The starting design was a 69-residue minibinder that laid a helix, a sheet and an extended N-terminal loop against a DUF35 domain-containing protein from Thermoproteaceae. Every structure and every change in binding described here was computed, and none was checked by measurement.

Target sequence: MRRVKYFPEVMEIEAYVYTAGPVGTKWLEALESGRLTAAYCPKCGRLYMPPKMYCPHDFQEVTELREVAPLGVVETYTVIHRDFYGEPLKEPRVLAFIKFPGVEGGLIHYVKTDRPRVGMKVRPRWRADRRGLVTDIEYFEEA

Starting design: GDFLIVPLEDYSPDALKAFIRDNFGWHFGGEFRITIRRLSDDVYFVLVRDVETGDEITMLVRLVRHHHH

This is the structural model for those sequences.
Amino acid sequence: MRRVKYFPEVMEIEAYVYTAGPVGTKWLEALESGRLTAAYCPKCGRLYMPPKMYCPHDFQEVTELREVAPLGVVETYTVIHRDFYGEPLKEPRVLAFIKFPGVEGGLIHYVKTDRPRVGMKVRPRWRADRRGLVTDIEYFEEA
Amino acid sequence: GDFLIVPLEDYSPDALKAFIRDNFGWHFGGEFRITIRRLSDDVYFVLVRDVETGDEITMLVRLVRHHHH
């Protein structure tokens, strides 16, 4: 393979089908009901979002969920001005990694704000027509 | 613009794809595709596309190393 230094590296295209599993299915059903939850390890008490079938700390099977207060904190973000192909977006979009206090992991999702910043507190704005996906949250907004 | 900061132990495209798969598999109801352009040693342009609907999410990602204190 030959490369010229001034071109971006070769793109990789991969296709995936995601299988939620039993605890993941319960987690998606909670989203469909407008509720945030996290998988709970009964041995160490750690909470995981998105859910994990096994606790990575204890290797114990995880089958239970606990409710998570719908108040997140922006850990990191990007402001997207153009699509992947370089065409300008009608308006910039904010994509953020949102963490929840006491929860391992978090969610990556859109934040509707003209003032994005690390440490910003956010709350979900739920769609009415929910399908059991993270996109049942239309966007997060400043709390 | 600003970058999404992704703390990975290495800067490989495979590690980034696994991170994206694990974090966006919950957003789509079916098959999705990840396309990655490496822009520098630690900066990537990422596209995630829902195969069925054609909906797309794009992001600029900067990788950083994990640090323990």
């Amino acid at each position: 393979m030959r490369r010229v230094k001034y071109f971006p590296e070769v793109m990789e295209i991969e296709a995936y089908v995601y299988t939620a599993g039993p605890v993941g299915t319960k987690w998606l059903e909670a989203l469909e009901s407008g509720r945030l939850t996290a998988a709970y390890c009964p041995k160490c008490g750690r909470l995981y979002m998105p859910p994990k079938m096994y606790c990575p700390h204890d290797f114990q099977e995880v089958t239970e969920l606990r409710e998570v207060a719908p108040l997140g904190v922006v850990e990191t973000y990007t402001v997207i001005h153009r699509d992947f192909y370089g065409e300008p977006l009608k308006e910039p979009r904010v994509l953020a990694f949102i963490k929840f206090p006491g929860v391992e992991g978090g969610l990556i999702h859109y934040v509707k704000t003209d003032r994005p910043r690390v440490g910003m507190k956010v709350r979900p704005r739920w769609r009415a027509d929910r399908r059991g996906l993270v996109t049942d949250i239309e966007y997060f907004e400043e709390a | 613009g600003d970058f999404l900061i992704v703390p990975l132990e290495d800067y490989s495209p495979d590690a980034l794809k696994a991170f994206i798969r694990d974090n966006f598999g919950w957003h789509f109801g079916g098959e999705f595709r990840i396309t990655i352009r490496r822009l520098s040693d630690d900066v990537y342009f990422v596209l995630v596309r829902d195969v069925e609907t054609g909906d797309e999410i794009t992001m600029l990602v900067r990788l950083v190393r994990h640090h323990h204190h």

The binder's first strand paired with the target strand running from E12 to Y16, while its N-terminal loop followed target T76 and T78. From the helix, binder W26 reached into a pocket lined by target Y18, A20, G24, W27, L28, P50 and P51, and binder F19, N23 and F24 gathered around target I108. The face of the binder's sheet rested on target F84 and L95.

Each mutant was compared with the incumbent, the best design up to that point. All swaps refer to binder residues.

## Mutant 1: N-terminal loop and helix

The swaps were D2->P, F3->Y, I5->V and N23->Q. Binder D2 and I5 had made backbone hydrogen bonds to target T78 and T76, F3 had only brushed that strand, and N23 had rested on target I108. The predicted change in binding was a large increase, and this mutant became the incumbent.

Binder P2 now lay against target Y77, and Y3 paired with that residue's backbone. Binder Q23, one carbon longer than asparagine, hydrogen-bonded to the backbone of target G106 and I108. Better strand pairing and longer polar reach probably outweighed the salt bridges lost at binder K17, though no swap was isolated.

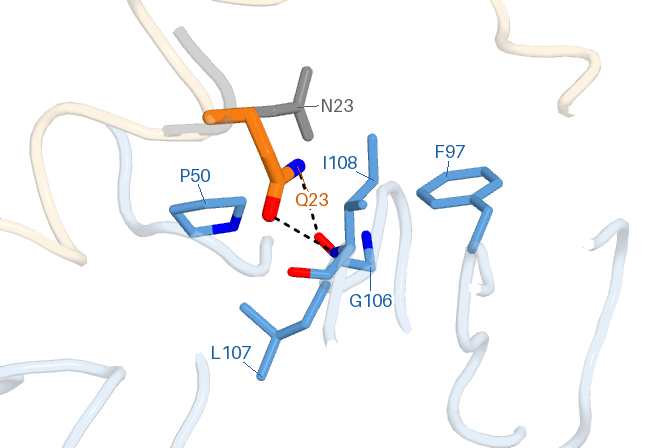
N23->Q near target G106, L107 and I108, with the old side chain gray, the new one orange and target residues blue. Throughout, dashed lines are the polar contacts of just the one model drawn; only those that persist from model to model count as bonds in the text.

## Mutant 2: Sheet face

F45->L and T58->Q changed two residues that touched target F84, with F45 also reaching target D83. The modelled mutant seemed to bind far more weakly than the incumbent.

Binder L45 kept F84 but lost D83, while Q58 gained hydrogen bonds to the backbone of target R82 and F84. Those bonds may not have repaid the cost of burying an amide and removing an aromatic ring.

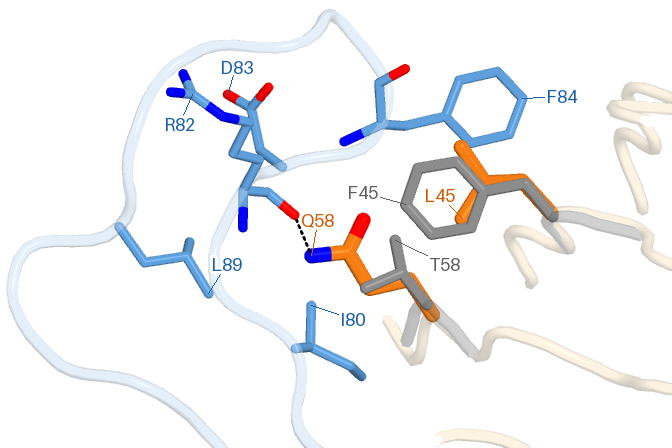
T58->Q and F45->L near target I80, R82, D83 and F84.

## Mutant 3: Helix positions 19 and 23

F19->Y and Q23->N altered two neighbors of target I108, of which Q23 also bonded to the target backbone. The pair appeared highly detrimental to predicted binding.

Both new residues still touched I108, but N23 made neither hydrogen bond. The shorter amide probably fell short, although the added hydroxyl at binder position 19 could also have hurt.

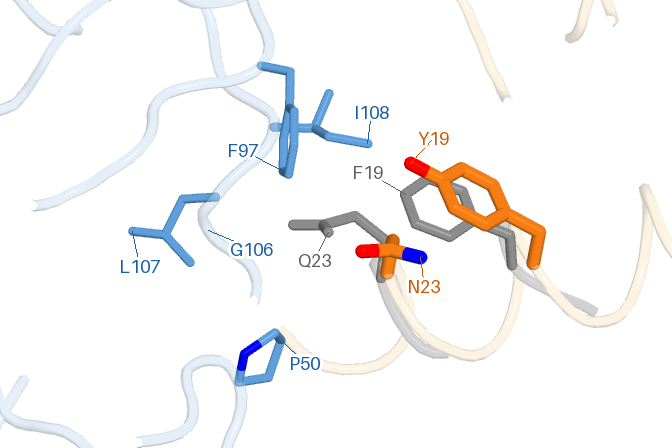
Q23->N and F19->Y near target F97, G106, L107 and I108.

## Mutant 4: N-terminal loop and first strand

This mutant combined L4->Q, V6->G, F32->A and I34->F. Binder L4 had nestled among target Y77, T78, L95, A96 and F97, V6 had grazed target I108, and F32 and I34 had paired with the target strand and covered its Y16. Against the incumbent, it was predicted to be a much poorer binder.

The complex could not be modelled reliably, so no new contacts could be read. Stripping hydrophobic side chains from two regions at once was a plausible cause.

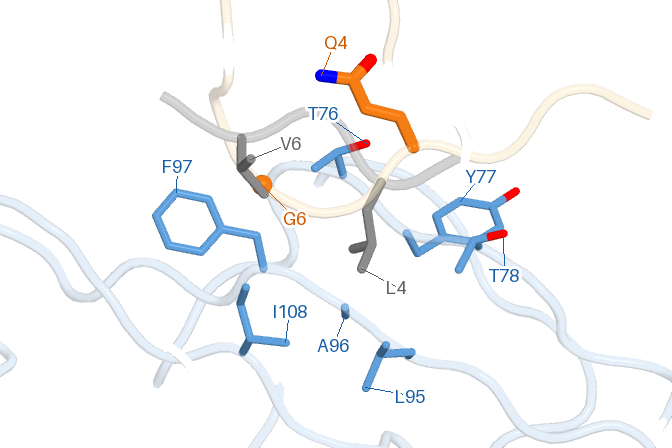
L4->Q and V6->G near target T78, L95, F97 and I108.

## Mutant 5: Helix end and sheet

The swaps were G25->K, E31->Q, I34->M and F45->L. Binder G25 had skimmed target Y18, E31 had touched target A15 and V17, I34 had engaged target I13 and Y16, and F45 had covered target D83 and F84. The upshot was weaker predicted binding.

Binder K25 gained Y18 and Q31 kept both neighbors, but M34 lost its backbone pairing and packing, and L45 again lost D83. Methionine may have supported the strand less well than branched isoleucine.

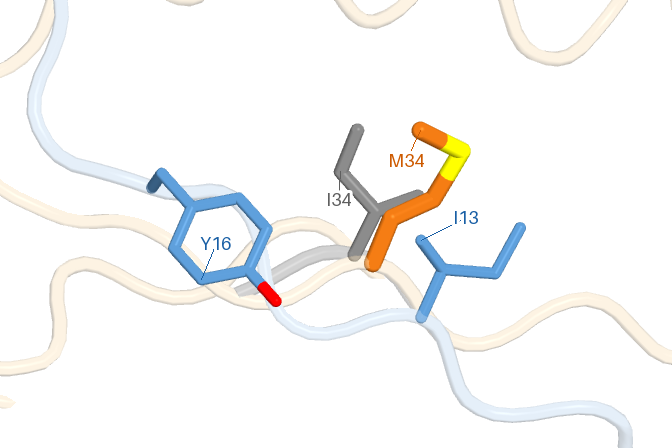
I34->M near target I13 and Y16.

## Mutant 6: Around target I108

V5->L, Q23->F, F24->Y and I57->L came together. Binder V5 had held target T76, Q23 had bonded to target G106 and I108, F24 had touched I108, and I57 had met target L95 and Y110. Computed binding showed a large decrease.

Three replacements kept their predecessors' contacts. Binder F23 spread onto target P50 and F97 but could not hydrogen-bond, and binder L4 and P7 lost F97. The ring may have crowded its neighbors while leaving the target backbone unsatisfied.

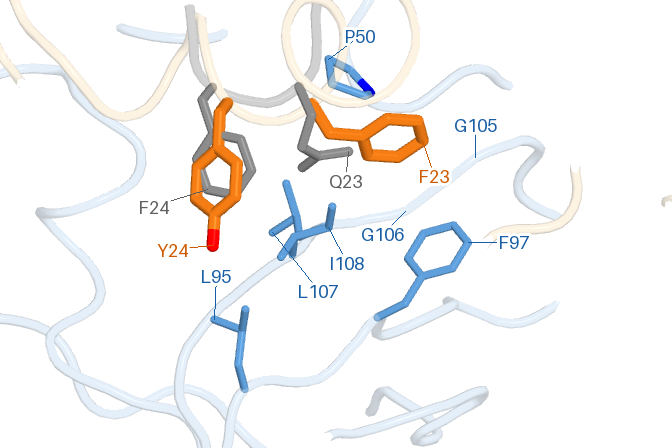
Q23->F and F24->Y near target P50, F97, G106 and I108.

## Mutant 7: Positions 24 and 39

F24->D replaced a ring lying on target I108, and L39->M replaced a residue at the fringe of target P8. This mutant seemed, in the model, to bind much less strongly than the incumbent.

No dependable arrangement of the complex emerged. A charged aspartate beside hydrophobic I108 was the likelier culprit, and it might also have disturbed the binder's fold.

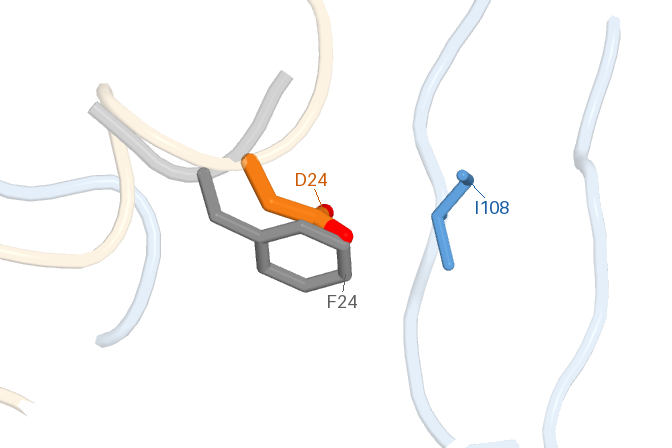
F24->D near target I108.

## Mutant 8: Sheet positions 47 and 58

L47->I and T58->L changed two residues resting on target F84. They appeared beneficial to predicted binding, and both passed into the new incumbent.

Binder I47 stayed on F84, while L58 reached target I80, D83 and L89. Leucine probably filled this partly hydrophobic patch better than threonine or glutamine, though I47 may have contributed.

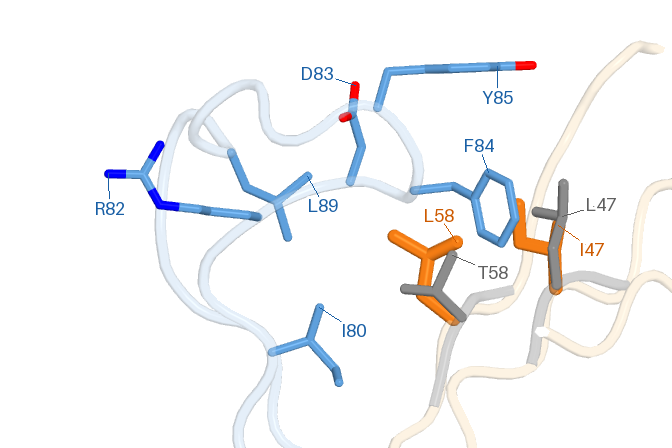
T58->L and L47->I near target I80, D83, F84 and L89.

## Mutant 9: Entry to the first strand

The swaps were G29->L and R33->V. Binder G29 had only skirted target R131 and L133, and R33 had done likewise along target I13 to A15. Relative to the incumbent, the prediction was for a far poorer binder.

Binder L29 packed against R131 and L133, and V33 against A15, while the distant N-terminal loop lost its hold on target Y77. The new local contacts did not explain the decline.

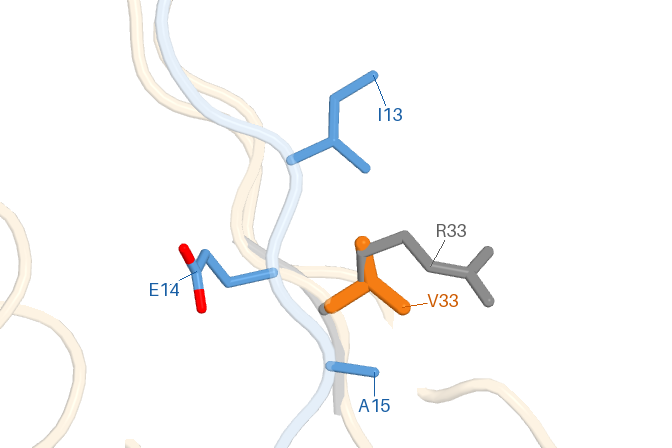
R33->V near target I13, E14 and A15.

## Mutant 10: Positions 37 and 56

R37->G removed a side chain that touched target V10 and F84 and bonded to the F84 backbone. E56->R changed a residue whose backbone bonded to target Y110. In short, the mutant was expected to bind much worse.

Binder G37 retained only glancing contacts, and R56 touched F84 but gave up the Y110 bond. Losing both hydrogen bonds, and putting flexible glycine in a strand, probably loosened the sheet's grip.

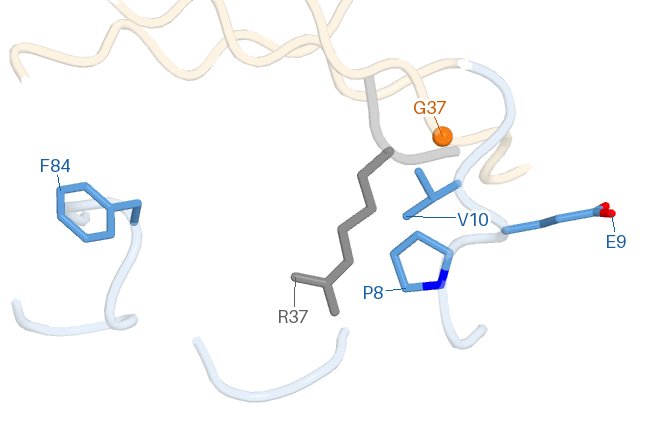
R37->G near target V10 and F84.

## Mutant 11: Two leucines

L4->I altered the residue seated among target Y77, T78, L95, A96 and F97, and L58->T the one against target I80, D83 and L89. The predicted effect on binding was a steep drop.

Binder I4 lost L95 and F97, and T58 hardly met the target. Both replacements branch close to the backbone and probably lacked leucine's reach.

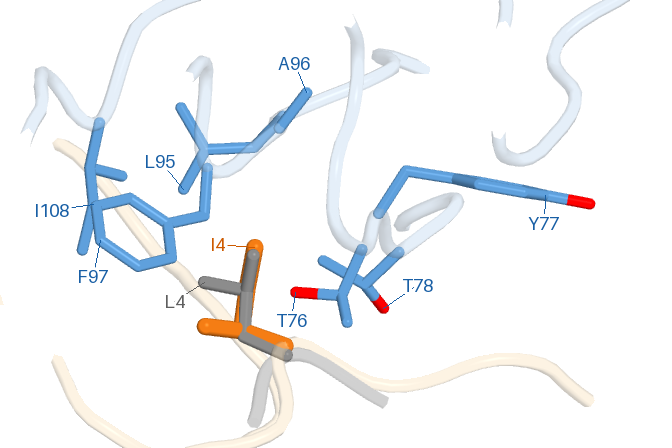
L4->I near target T78, L95, A96 and F97.

## Mutant 12: Positions 4 and 23

L4->S and Q23->N changed the leucine by target L95 and F97 and the glutamine bonded to target G106 and I108. Modelled binding seemed far weaker than the incumbent's.

Binder S4 merely brushed target T78, N23 held no lasting contact, and the loop's bonds to target T76 and Y77 disappeared. Without a hydrophobic anchor, the loop may have peeled away.

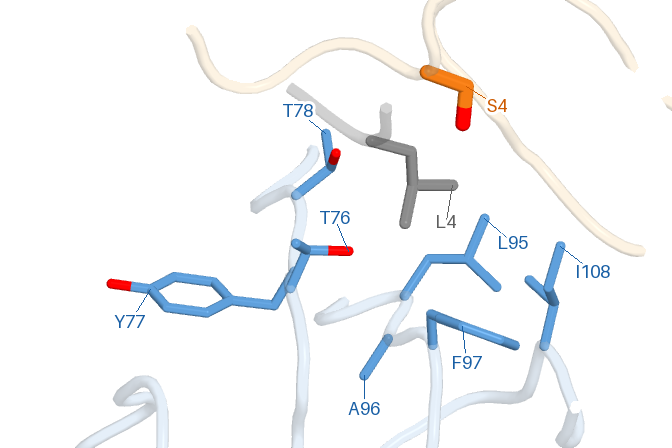
L4->S near target T76, Y77, T78 and F97.

## Mutant 13: Positions 27 and 38

The swaps were H27->R and R38->K. Binder H27 had bonded to the backbone of target I108 and lain on target V134 and T135, while R38 had formed a salt bridge and backbone pair with target E9. Together they appeared strongly detrimental to computed binding.

Binder R27 kept only T135, and K38 nearly lost E9 despite keeping the positive charge. A flexible, charged chain probably fitted position 27 less well than a ring, but either swap could have mattered.

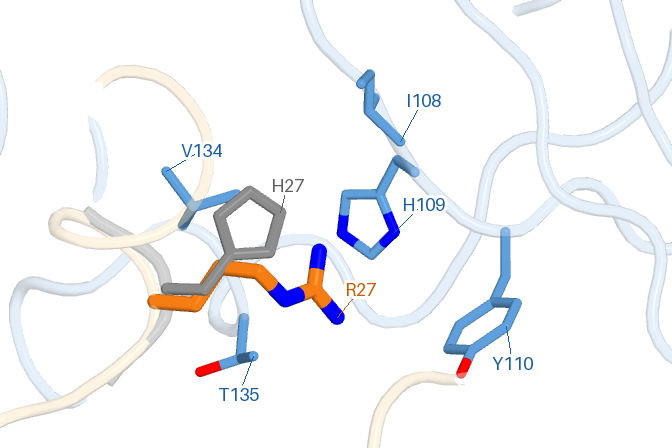
H27->R near target I108, V134 and T135.

## Mutant 14: Loop anchor and first strand

This mutant carried L4->Y, R33->E, I36->H and R38->H. Binder L4 had sat by target L95 and F97, R33 had lain loosely near target E14, and I36 and R38 had paired with target M11 and E9. It was predicted to bind far more poorly than the incumbent.

Binder Y4 reached target I108 but lost L95, and the loop's bonds to target T76 and Y77 broke. Binder H36 bonded to target E12, H38 lost the salt bridge, and E33 touched target I13 and A15. Tyrosine may have been too bulky, and glutamate ill-suited to an already acidic target strand.

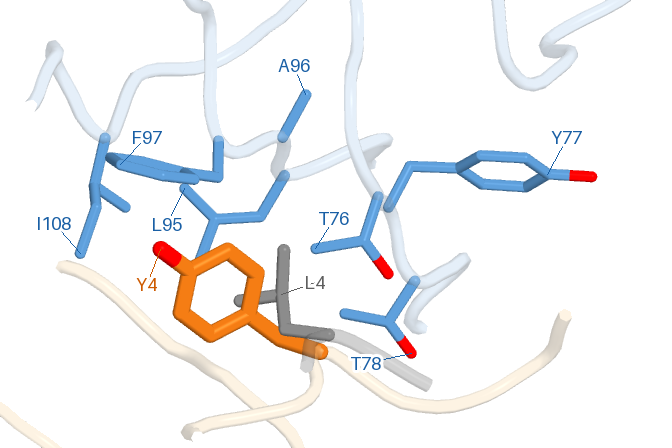
L4->Y near target T76, T78, F97 and I108.

## Mutant 15: Two tyrosines

V5->Y and E56->Y changed residues whose backbones bonded to target T76 and Y110, respectively, with V5 also packing on T76. The prediction came down to much worse binding.

Binder Y5 kept its bond but lost the packing, Y56 lost its bond, and the loop let go of target Y77. Apparently neither ring found a surface to settle on.

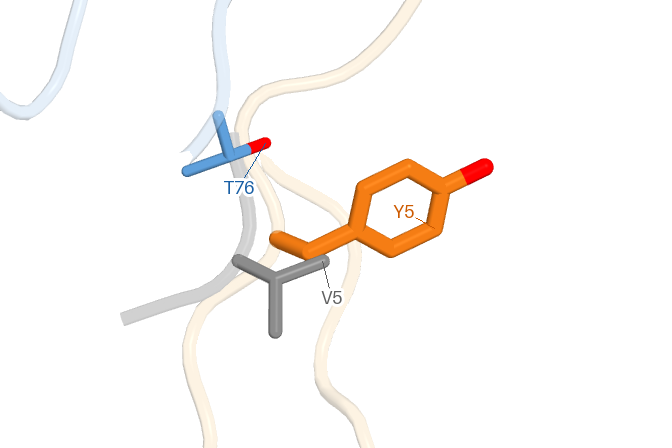
V5->Y near target T76.

## Mutant 16: End of the helix

H27->W replaced the histidine touching target I108, V134 and T135, and G29->P replaced the glycine loosely neighboring target R131 and L133. Predicted binding increased, and this mutant took over as the incumbent.

Binder W27 gave up histidine's hydrogen bonds but covered target H109 and Y110 as well as V134 and T135. Binder P29 remained peripheral, while binder V6 and F19 gained target F97. The broader ring probably buried more surface and proline may have stiffened the turn, but their shares could not be separated.

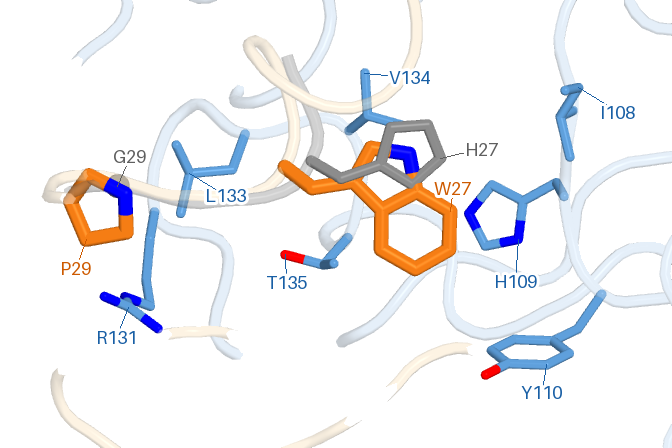
H27->W and G29->P near target H109, Y110, L133, V134 and T135.

## Mutant 17: Helix and first strand

The swaps were D22->G, F32->G, R37->L and R38->Q. Binder F32 had paired with and covered target Y16, and R37 had held target V10 and F84. Binder D22 and R38 had by now only faint contacts, near target P50 and E9. The mutant seemed to bind less strongly than the incumbent in the model.

Binder G32 lost its hold on Y16, L37 shifted to target P8, and G22 and Q38 stayed marginal. The strand was probably weakened at both ends.

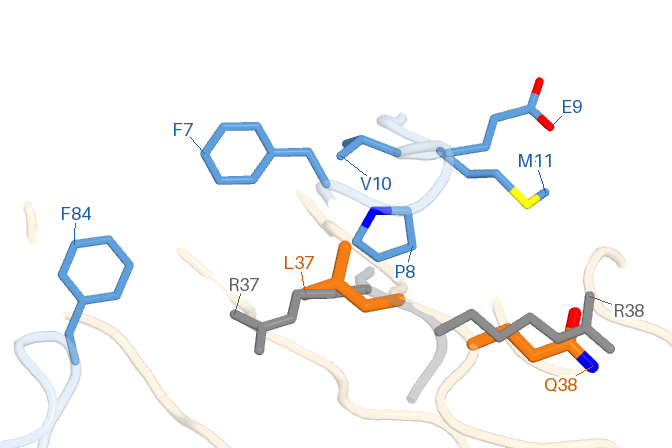
R37->L and R38->Q near target P8, E9, V10 and F84.

## Mutant 18: Positions 22 and 58

D22->I changed a residue at the edge of target Y18 and P50, and L58->A one packed against target I80 and D83. The swaps appeared very harmful to predicted binding.

Binder I22 gained nothing, A58 scarcely reached I80, and binder L4 and I57 lost target L95. Alanine probably left a gap that leucine had filled.

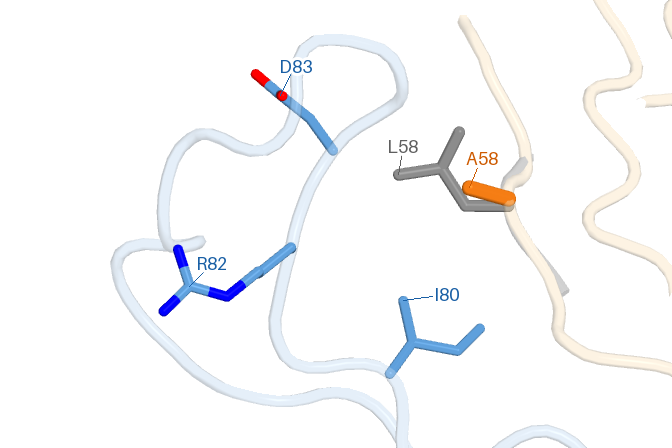
L58->A near target I80, R82 and D83.

## Mutant 19: Two tryptophans

W26->F changed the residue in the pocket around target Y18, W27 and P50. W27->R changed the binder's adjacent tryptophan, which covered target H109, Y110, V134 and T135. The result was predicted to be a much poorer binder than the incumbent.

Binder F26 kept most pocket contacts, losing its packing on V134, while R27 again touched only T135. That repeat pointed toward arginine, though the smaller ring could also have been costly.

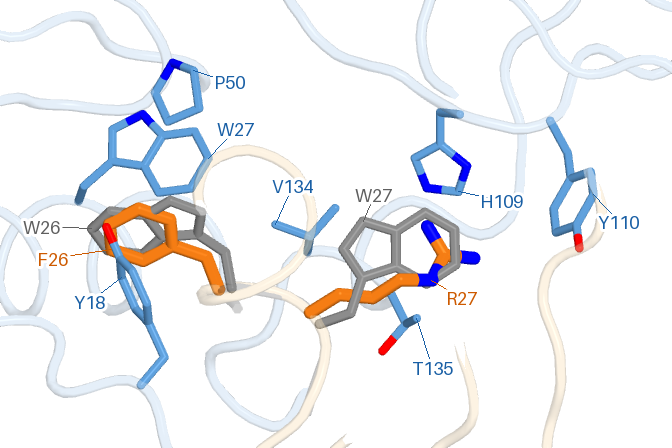
W26->F and W27->R near target Y18, P50, H109, Y110 and V134.

## The final design

Mutant 16 was the best overall, with a confidently modelled interface and far stronger predicted binding than the start. It carried D2->P, F3->Y, I5->V, N23->Q, H27->W, G29->P, L47->I and T58->L.

Final sequence: GPYLVVPLEDYSPDALKAFIRDQFGWWFPGEFRITIRRLSDDVYFVIVRDVETGDEILMLVRLVRHHHH

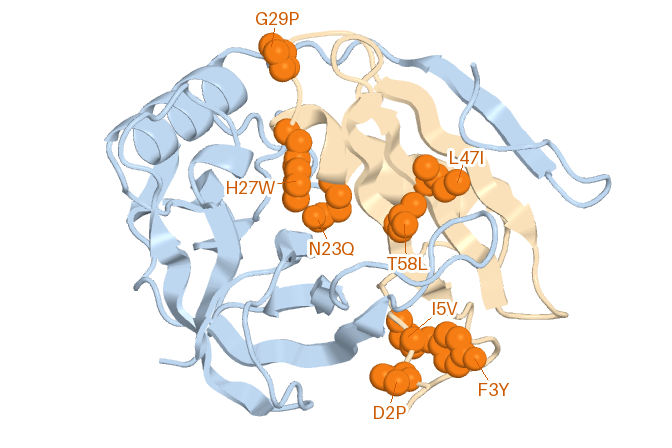
The whole final complex, with the target pale blue, the binder pale orange and the side chains that differ from the start as orange spheres.

## What this target wants

Every mutant combined swaps, so preferences at single positions remained inferences. The predictions favored backbone pairing along two target strands, T76 to T78 and M11 to Y16. On the first, that went with binder P2, Y3, a compact V5 and a leucine at position 4 reaching target L95 and F97. On the second, it went with binder F32 and I34 over target Y16, followed by R37 bonding to the backbone of target F84.

In the binder's helix, they favored tryptophans at 26 and 27, one in the pocket by target Y18 and P50 and the other across target H109, Y110, V134 and T135, followed by proline at 29. Around target I108, they favored phenylalanines at binder positions 19 and 24 and a glutamine at 23 long enough to bond to the target backbone. On the binder's sheet, they favored F45 and I47 against target F84, and leucine at 58 against target I80.

The predictions disfavored designs with smaller, polar or differently shaped replacements for binder L4 and L58, asparagine or phenylalanine at 23, aspartate at 24, arginine at 27, or glycine in the pairing strand. New contacts alone were a poor guide, since several mutants gained them locally while losing the backbone pairing that held the binder's N-terminal loop.